# Nanobody recognition of ribosomal protein eL31

The target is large ribosomal subunit protein eL31 from the TACK group of archaea.

Target sequence: MQTEKVAFTLERDYVITLRKAYWLGRSKRAKRAINIIKKFVERHLKTQDIVLDSKVNEFVWARSIEKPPRRIKIHVGLTKEKKAYVYLSQDTR

Starting nanobody, numbered sequentially along the chain: QVQLQESGGGLVQAGGSLRLSCTTSGFISDYQEFSWFRQAPGEEREFVGAIDLSDGSTDYADSVKGRFTISRDNAKNTFYLQMNSLKTEDTAVYYCARFFQFGGGYILSVWGQGTQVTVSS

A model of the two together, with the target as the first chain:
Amino acid sequence: MQTEKVAFTLERDYVITLRKAYWLGRSKRAKRAINIIKKFVERHLKTQDIVLDSKVNEFVWARSIEKPPRRIKIHVGLTKEKKAYVYLSQDTR
Amino acid sequence: QVQLQESGGGLVQAGGSLRLSCTTSGFISDYQEFSWFRQAPGEEREFVGAIDLSDGSTDYADSVKGRFTISRDNAKNTFYLQMNSLKTEDTAVYYCARFFQFGGGYILSVWGQGTQVTVSS
């Protein structure tokens, strides 16, 4: 098992407000929301190497059809190479 | 800051059974996998089995298939390894580990401290 090469050295939970994305149209809103999330993680974990799990994108995009989310809860893991993996920390499925 | 704690290890005669527990202090989600590994003296740590939280499916190493079973507590904070028909070759320190899934890969989150299982003949 190659666990030492890909392992989290730090994990954090965040709640991020996405209110500013509402200032844009639907397709631009989703792009803005993703950028807000990335900039938040970049600032707090001091890395630009950020990978979002697909469920984060799906949450942002799907929620904007019916009632766009104004907040998102995420769990972020950081590797020793300073790569940040971002997961949706809503309900378990 | 997630912690895993194994318990239930001990000395048992060949053919006997033991049940190991792994208790987590962190949140549980469907993109996690909880795994059991073991390490005998002078050997590399080897995979024993895992439970995938996305669908509850389990997988086992060939050497333990049919003898070991992984299950979880209804409260979902404890994972078990039921070990039946134990052999002297099963003697090892047993570790619980949490993994996060991303795409087709796995990322290690944390190891437990381990619990010793000794099977005497």

All structures and binding effects described here are computed, and none is measured.

## The CDR3 loop and the flanking CDRs

The first trial combines Phe102→Ile and Leu108→Val in the binder's CDR3, and predicted binding is weaker than for the starting design, which serves as the baseline. Phe102 lies against target Val51, Leu52, Asp53 and Tyr85, while Leu108 touches target Ala7 and pairs its backbone with Val6 and Phe8. The variant cannot be placed reliably on the target, and neither replacement can be singled out as the cause.

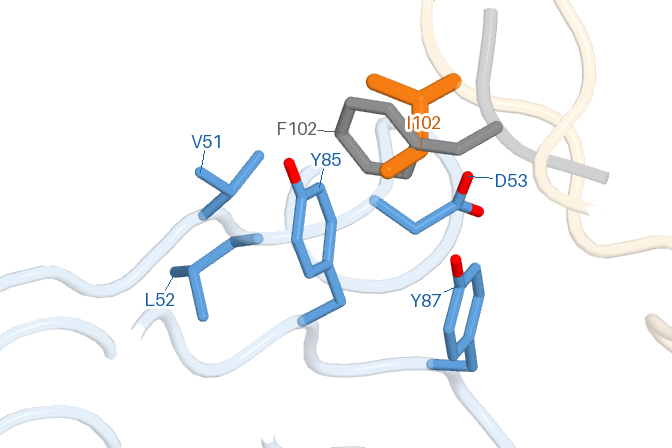
Phe102→Ile beside target Val51, Leu52, Asp53 and Tyr85, with the old side chain gray, the new one orange and target residues blue. Dashes in these pictures mark polar contacts in a single prediction; the description keeps to bonds found in a majority of the models.

Phe102→His, made alone, is computed to be unfavorable. Its new contacts are uncertain, but the smaller, more polar imidazole probably suits this largely hydrophobic patch less well than a phenyl ring.

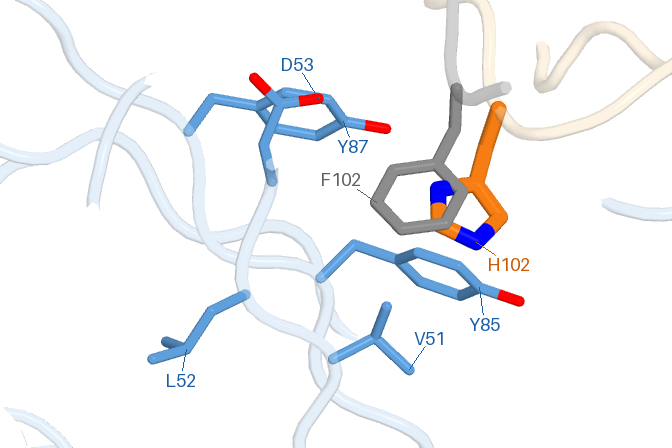
Phe102→His beside target Val51, Leu52, Asp53 and Tyr85.

In CDR2, Leu53→Gln is predicted to be tolerated, with no gain, so the baseline stays. Neither side chain holds a steady contact with the target, which may explain why the change in polarity matters little.

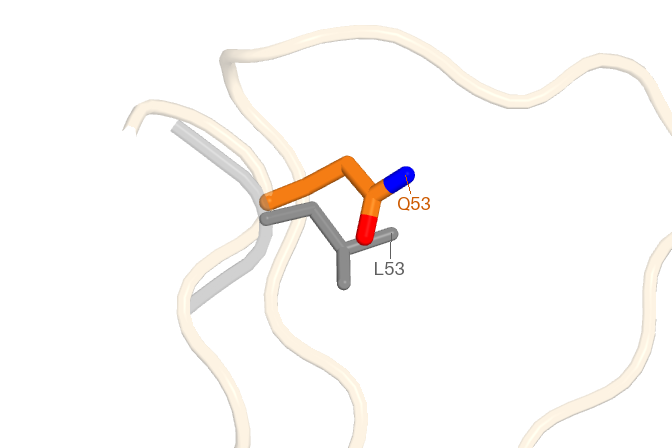
Leu53→Gln, with no target residue close enough to draw.

The CDR3 replacement Phe99→Tyr has a neutral predicted effect and is not kept. Tyrosine reaches target Gln2, whereas phenylalanine has no regular partner. An added contact need not bring an advantage.

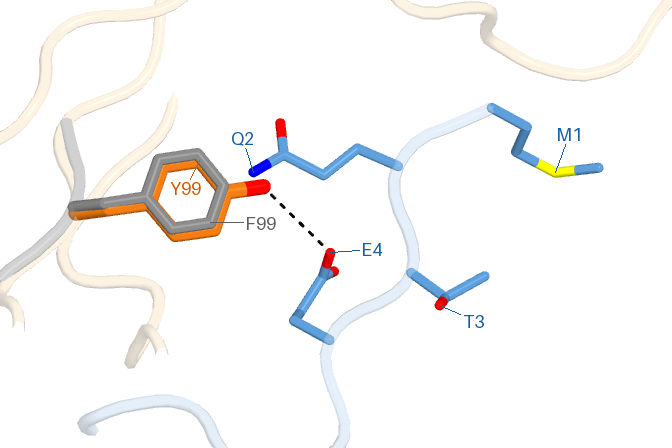
Phe99→Tyr near target Met1, Gln2, Thr3 and Glu4.

Tyr31→Met, in CDR1, is predicted to impair binding. The tyrosine rests against target Tyr87 and Leu88 and hydrogen-bonds to the Leu88 backbone. No dependable pose emerges with methionine, whose flexible chain may be a poor substitute for a flat ring.

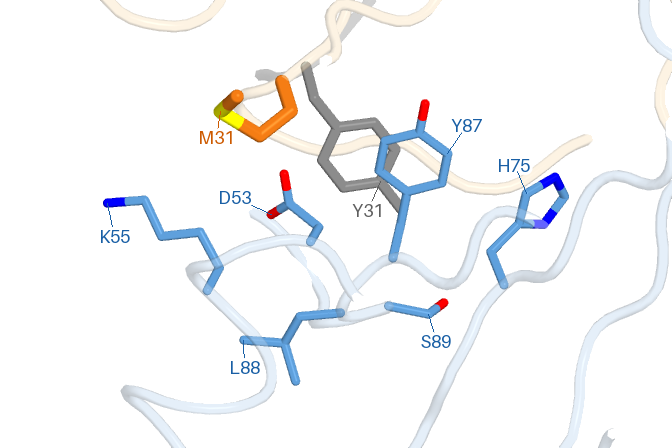
Tyr31→Met near target Lys55, Tyr87 and Leu88.

For Phe100→Val in CDR3, the predicted effect is negative. Phe100 sits among three target rings, those of Phe8, His75 and Tyr87. Valine is probably too short to span them, although the variant's geometry is unresolved.

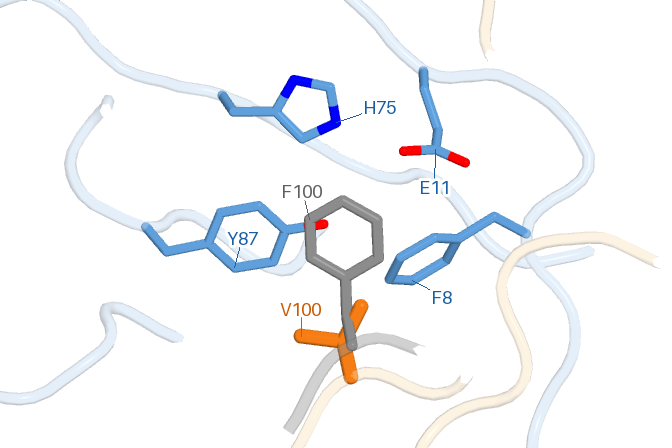
Phe100→Val beside target Phe8, His75 and Tyr87.

Together, Tyr31→Asp in CDR1 and Ser109→Met in CDR3 are computed to be unfavorable. One puts a charge in place of the ring beside target Tyr87, and the other removes a hydroxyl that hydrogen-bonds to target Glu11. Either could be responsible, and the modelled complex is too uncertain to tell.

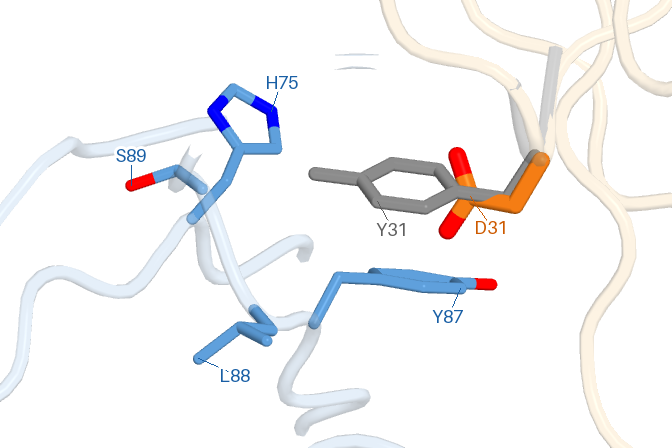
Tyr31→Asp laid onto the baseline pose, near target His75, Tyr87 and Leu88.

Phe100→Leu gives weaker predicted binding. Leucine preserves hydrophobicity at the position facing target Phe8, His75 and Tyr87, yet yields no trustworthy pose. Taken with valine, this suggests that the site prefers the size and flat face of an aromatic ring.

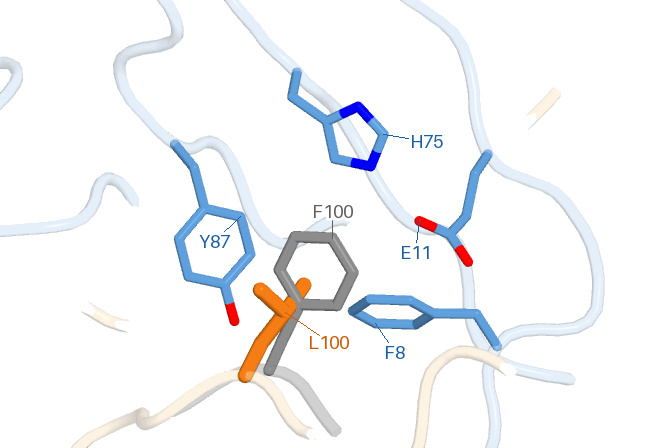
Phe100→Leu beside target Phe8, His75 and Tyr87.

Pairing Ser29→Gly in CDR1 with Ser109→Asn is predicted to be damaging. In the baseline, Ser29 has no lasting target contact, while Ser109 bonds to target Glu11. Asparagine might misalign that bond, or glycine might loosen CDR1, but the variant's contacts are unknown and the two effects cannot be separated.

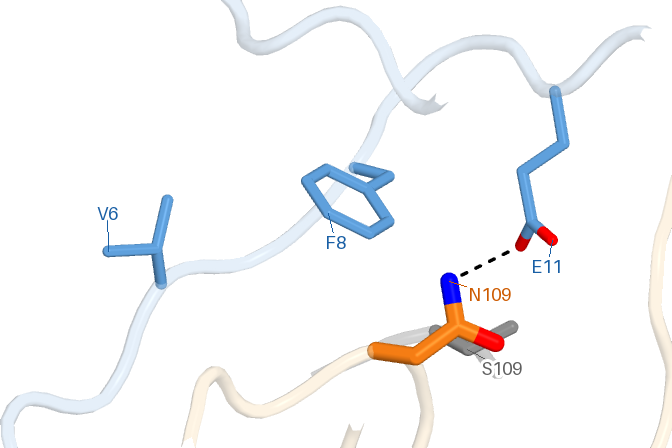
Ser109→Asn near target Val6, Phe8 and Glu11.

## The middle and far end of CDR3

Gly105→Thr is predicted to improve binding, and this variant becomes the baseline. Neither residue steadily touches the target, so contacts do not explain the gain. Threonine allows fewer backbone conformations than glycine and may help hold the loop in a suitable shape.

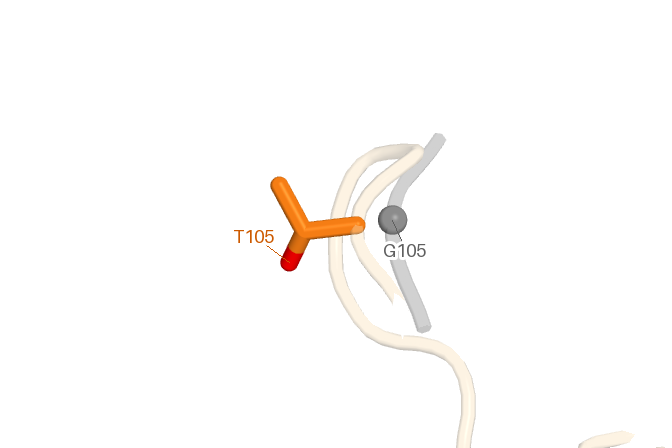
Gly105→Thr, with no target residue close enough to draw.

Against this baseline, the predicted effect of Phe102→Val is strongly negative. The complex cannot be modelled with confidence, but valine presumably covers much less of the surface formed by target Val51, Leu52, Asp53 and Tyr85. Together with the histidine result, this points to a need for both bulk and nonpolar character.

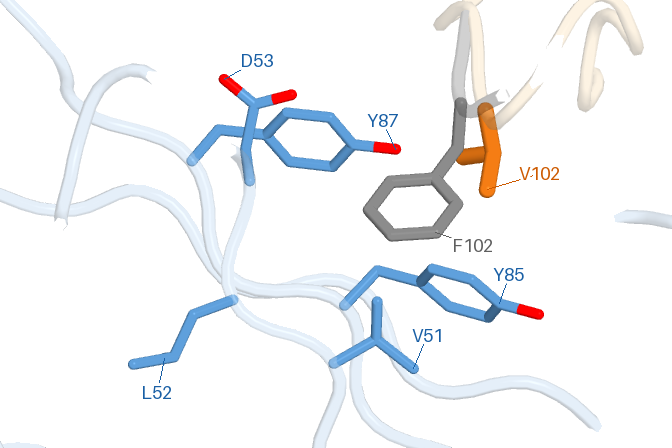
Phe102→Val beside target Val51, Leu52, Asp53 and Tyr85.

With Ser109→Thr, predicted binding is far weaker. Threonine retains a hydroxyl that could in principle bond to target Glu11, but no reliable arrangement is found. Its extra methyl group may crowd the site or disturb the local backbone, so even a conservative replacement can be costly.

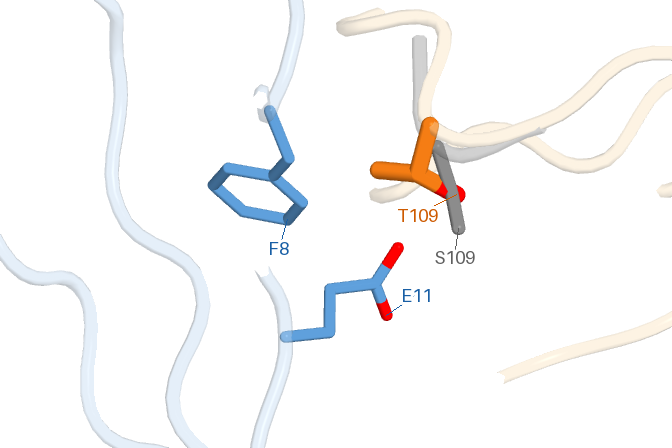
Ser109→Thr laid onto the baseline pose, near target Phe8 and Glu11.

## CDR1 and the neighboring CDR3 positions

Phe27→Leu in CDR1 and Gln101→Lys in CDR3 are together predicted to be advantageous, and both enter the baseline. Phe27 packs against target His75 and Ser89, whereas leucine only grazes Ser89. Binder position 101 keeps its backbone hydrogen bond to target Tyr87, and framework Phe47 loses contact with target Met1. These changes do not account for the gain, which cannot be assigned to either replacement alone.

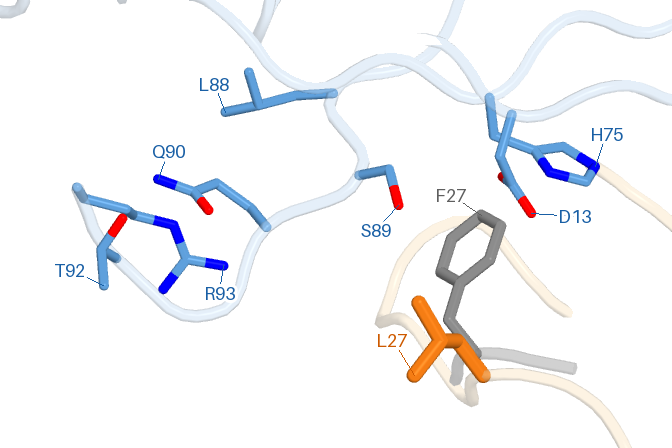
Phe27→Leu near target His75, Ser89 and Gln90.

Gln32→Ala, in CDR1, is computed to be highly unfavorable. Neither residue has a stable target partner, yet the binder shifts: its Tyr31 meets target Lys55 and loses the hydrogen bond to the Leu88 backbone. The glutamine may act indirectly, by supporting the loop conformation that sets the pose.

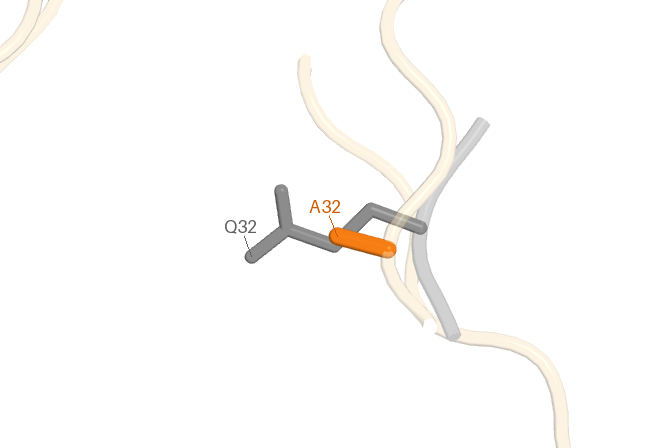
Gln32→Ala, with no target residue close enough to draw.

Ser109→Met, now on its own, is predicted to impair binding severely. Methionine cannot donate serine's hydrogen bond to target Glu11, and the variant's placement is uncertain. Since threonine also fares poorly, small size probably matters here along with the hydroxyl.

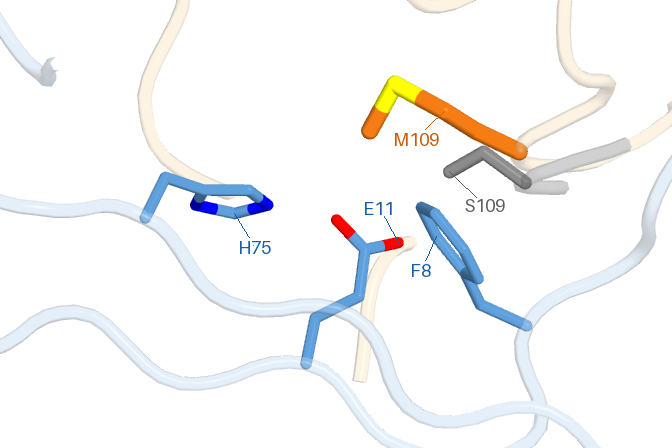
Ser109→Met near target Phe8, Glu11 and His75.

Tyr31→Phe leaves predicted binding about the same, and the baseline retains tyrosine. The ring still lies against target Tyr87, but the hydrogen bond to Leu88 is gone. Elsewhere, binder Leu27, Phe47 and Tyr106 gain contacts with target His75, Met1 and Gln2, respectively. These may compensate, although comparison with methionine suggests that the ring matters more than its hydroxyl.

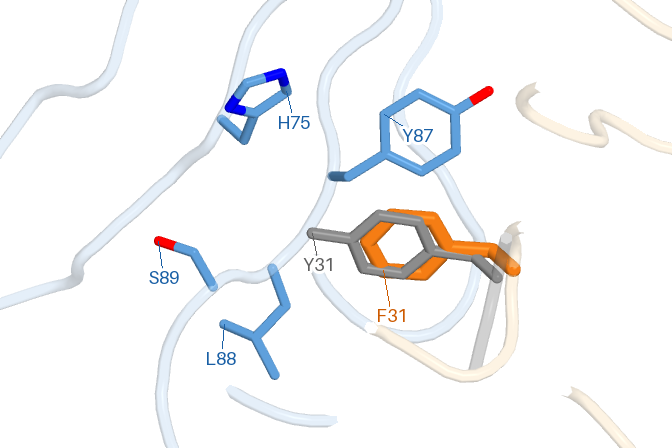
Tyr31→Phe near target His75, Tyr87 and Leu88.

The predicted effect of Glu33→Val in CDR1 is positive, and the replacement is carried forward. Neither side chain engages the target consistently, but framework Trp111 now packs against target Glu4. Removing a negative charge may help the target's N-terminal segment settle against the binder, though no direct contact establishes this.

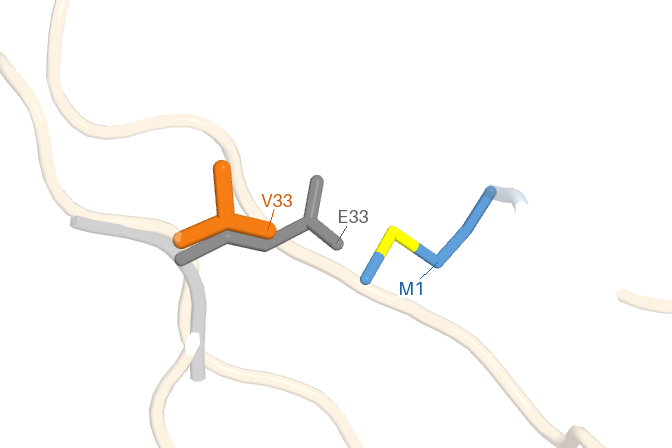
Glu33→Val near target Met1.

## The base of CDR3, facing target Glu11 and His75

Phe100→Tyr is computed to be neutral and is not adopted. Tyrosine preserves the packing with target Phe8, His75 and Tyr87 and adds a hydrogen bond to His75, while binder Phe102 gains contact with target Tyr87. The result fits an aromatic preference, with the new bond perhaps only repaying the cost of taking a hydroxyl out of water.

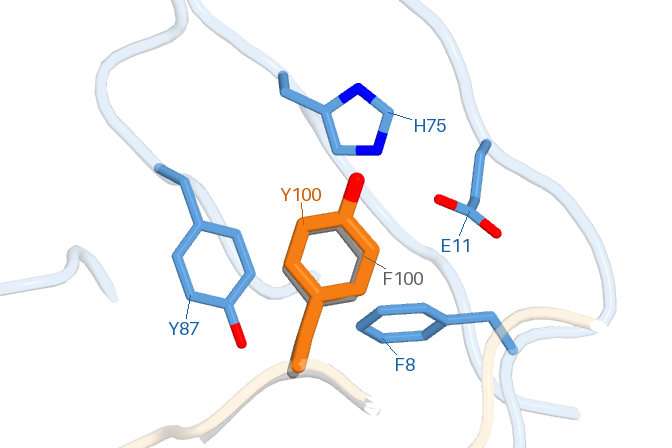
Phe100→Tyr beside target Phe8, His75 and Tyr87.

Arg98→Lys is predicted to be tolerated without benefit, so arginine stays. Arginine forms a salt bridge with target Glu11, whereas lysine makes no persistent contact. That bridge therefore seems dispensable, at least while the position remains positively charged.

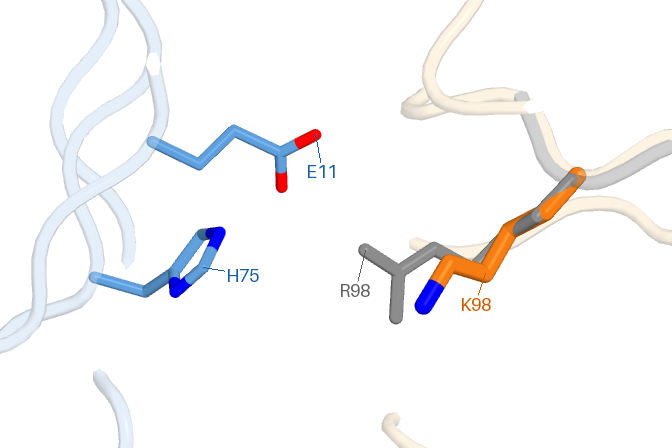
Arg98→Lys near target Glu11 and His75.

## The interface as a whole

The best design of the series carries Phe27→Leu, Glu33→Val, Gln101→Lys and Gly105→Thr. Its predicted binding is far stronger than that of the starting nanobody, and its interface is modelled with moderate confidence.

Its sequence is: QVQLQESGGGLVQAGGSLRLSCTTSGLISDYQVFSWFRQAPGEEREFVGAIDLSDGSTDYADSVKGRFTISRDNAKNTFYLQMNSLKTEDTAVYYCARFFKFGGTYILSVWGQGTQVTVSS

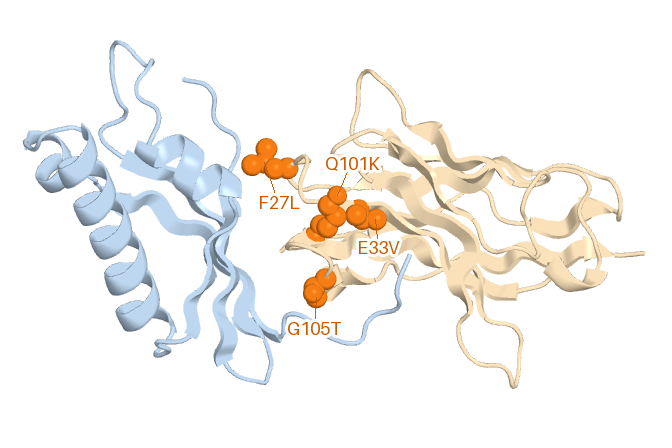
The whole complex, with the target pale blue, the binder pale orange and the side chains that differ from the start as orange spheres.

The predictions favor a binder built around three aromatic positions. Position 31 takes tyrosine or phenylalanine against target Tyr87, and position 100 takes either ring among target Phe8, His75 and Tyr87. Position 102 does best as phenylalanine on the patch around target Val51 and Tyr85. Alongside these rings, the predictions favor a small serine at 109, hydrogen-bonded to target Glu11.

Further contacts appear in the model, though no trial tests them separately. Binder Ile107 packs against target Val6, Ala7, Phe8 and Tyr85, and the Leu108 backbone pairs with target Val6 and Phe8. The backbone of binder Lys101 bonds to target Tyr87, and binder Asp30 forms a salt bridge with target Lys55.

Among binder residues without steady target contacts, the predictions favor glutamine at 32, valine at 33 and threonine at 105. They also favor Leu27 and Lys101 as a pair. They argue against aliphatic side chains at the three aromatic positions, histidine at 102, larger residues at 109 and trimming Gln32 to alanine.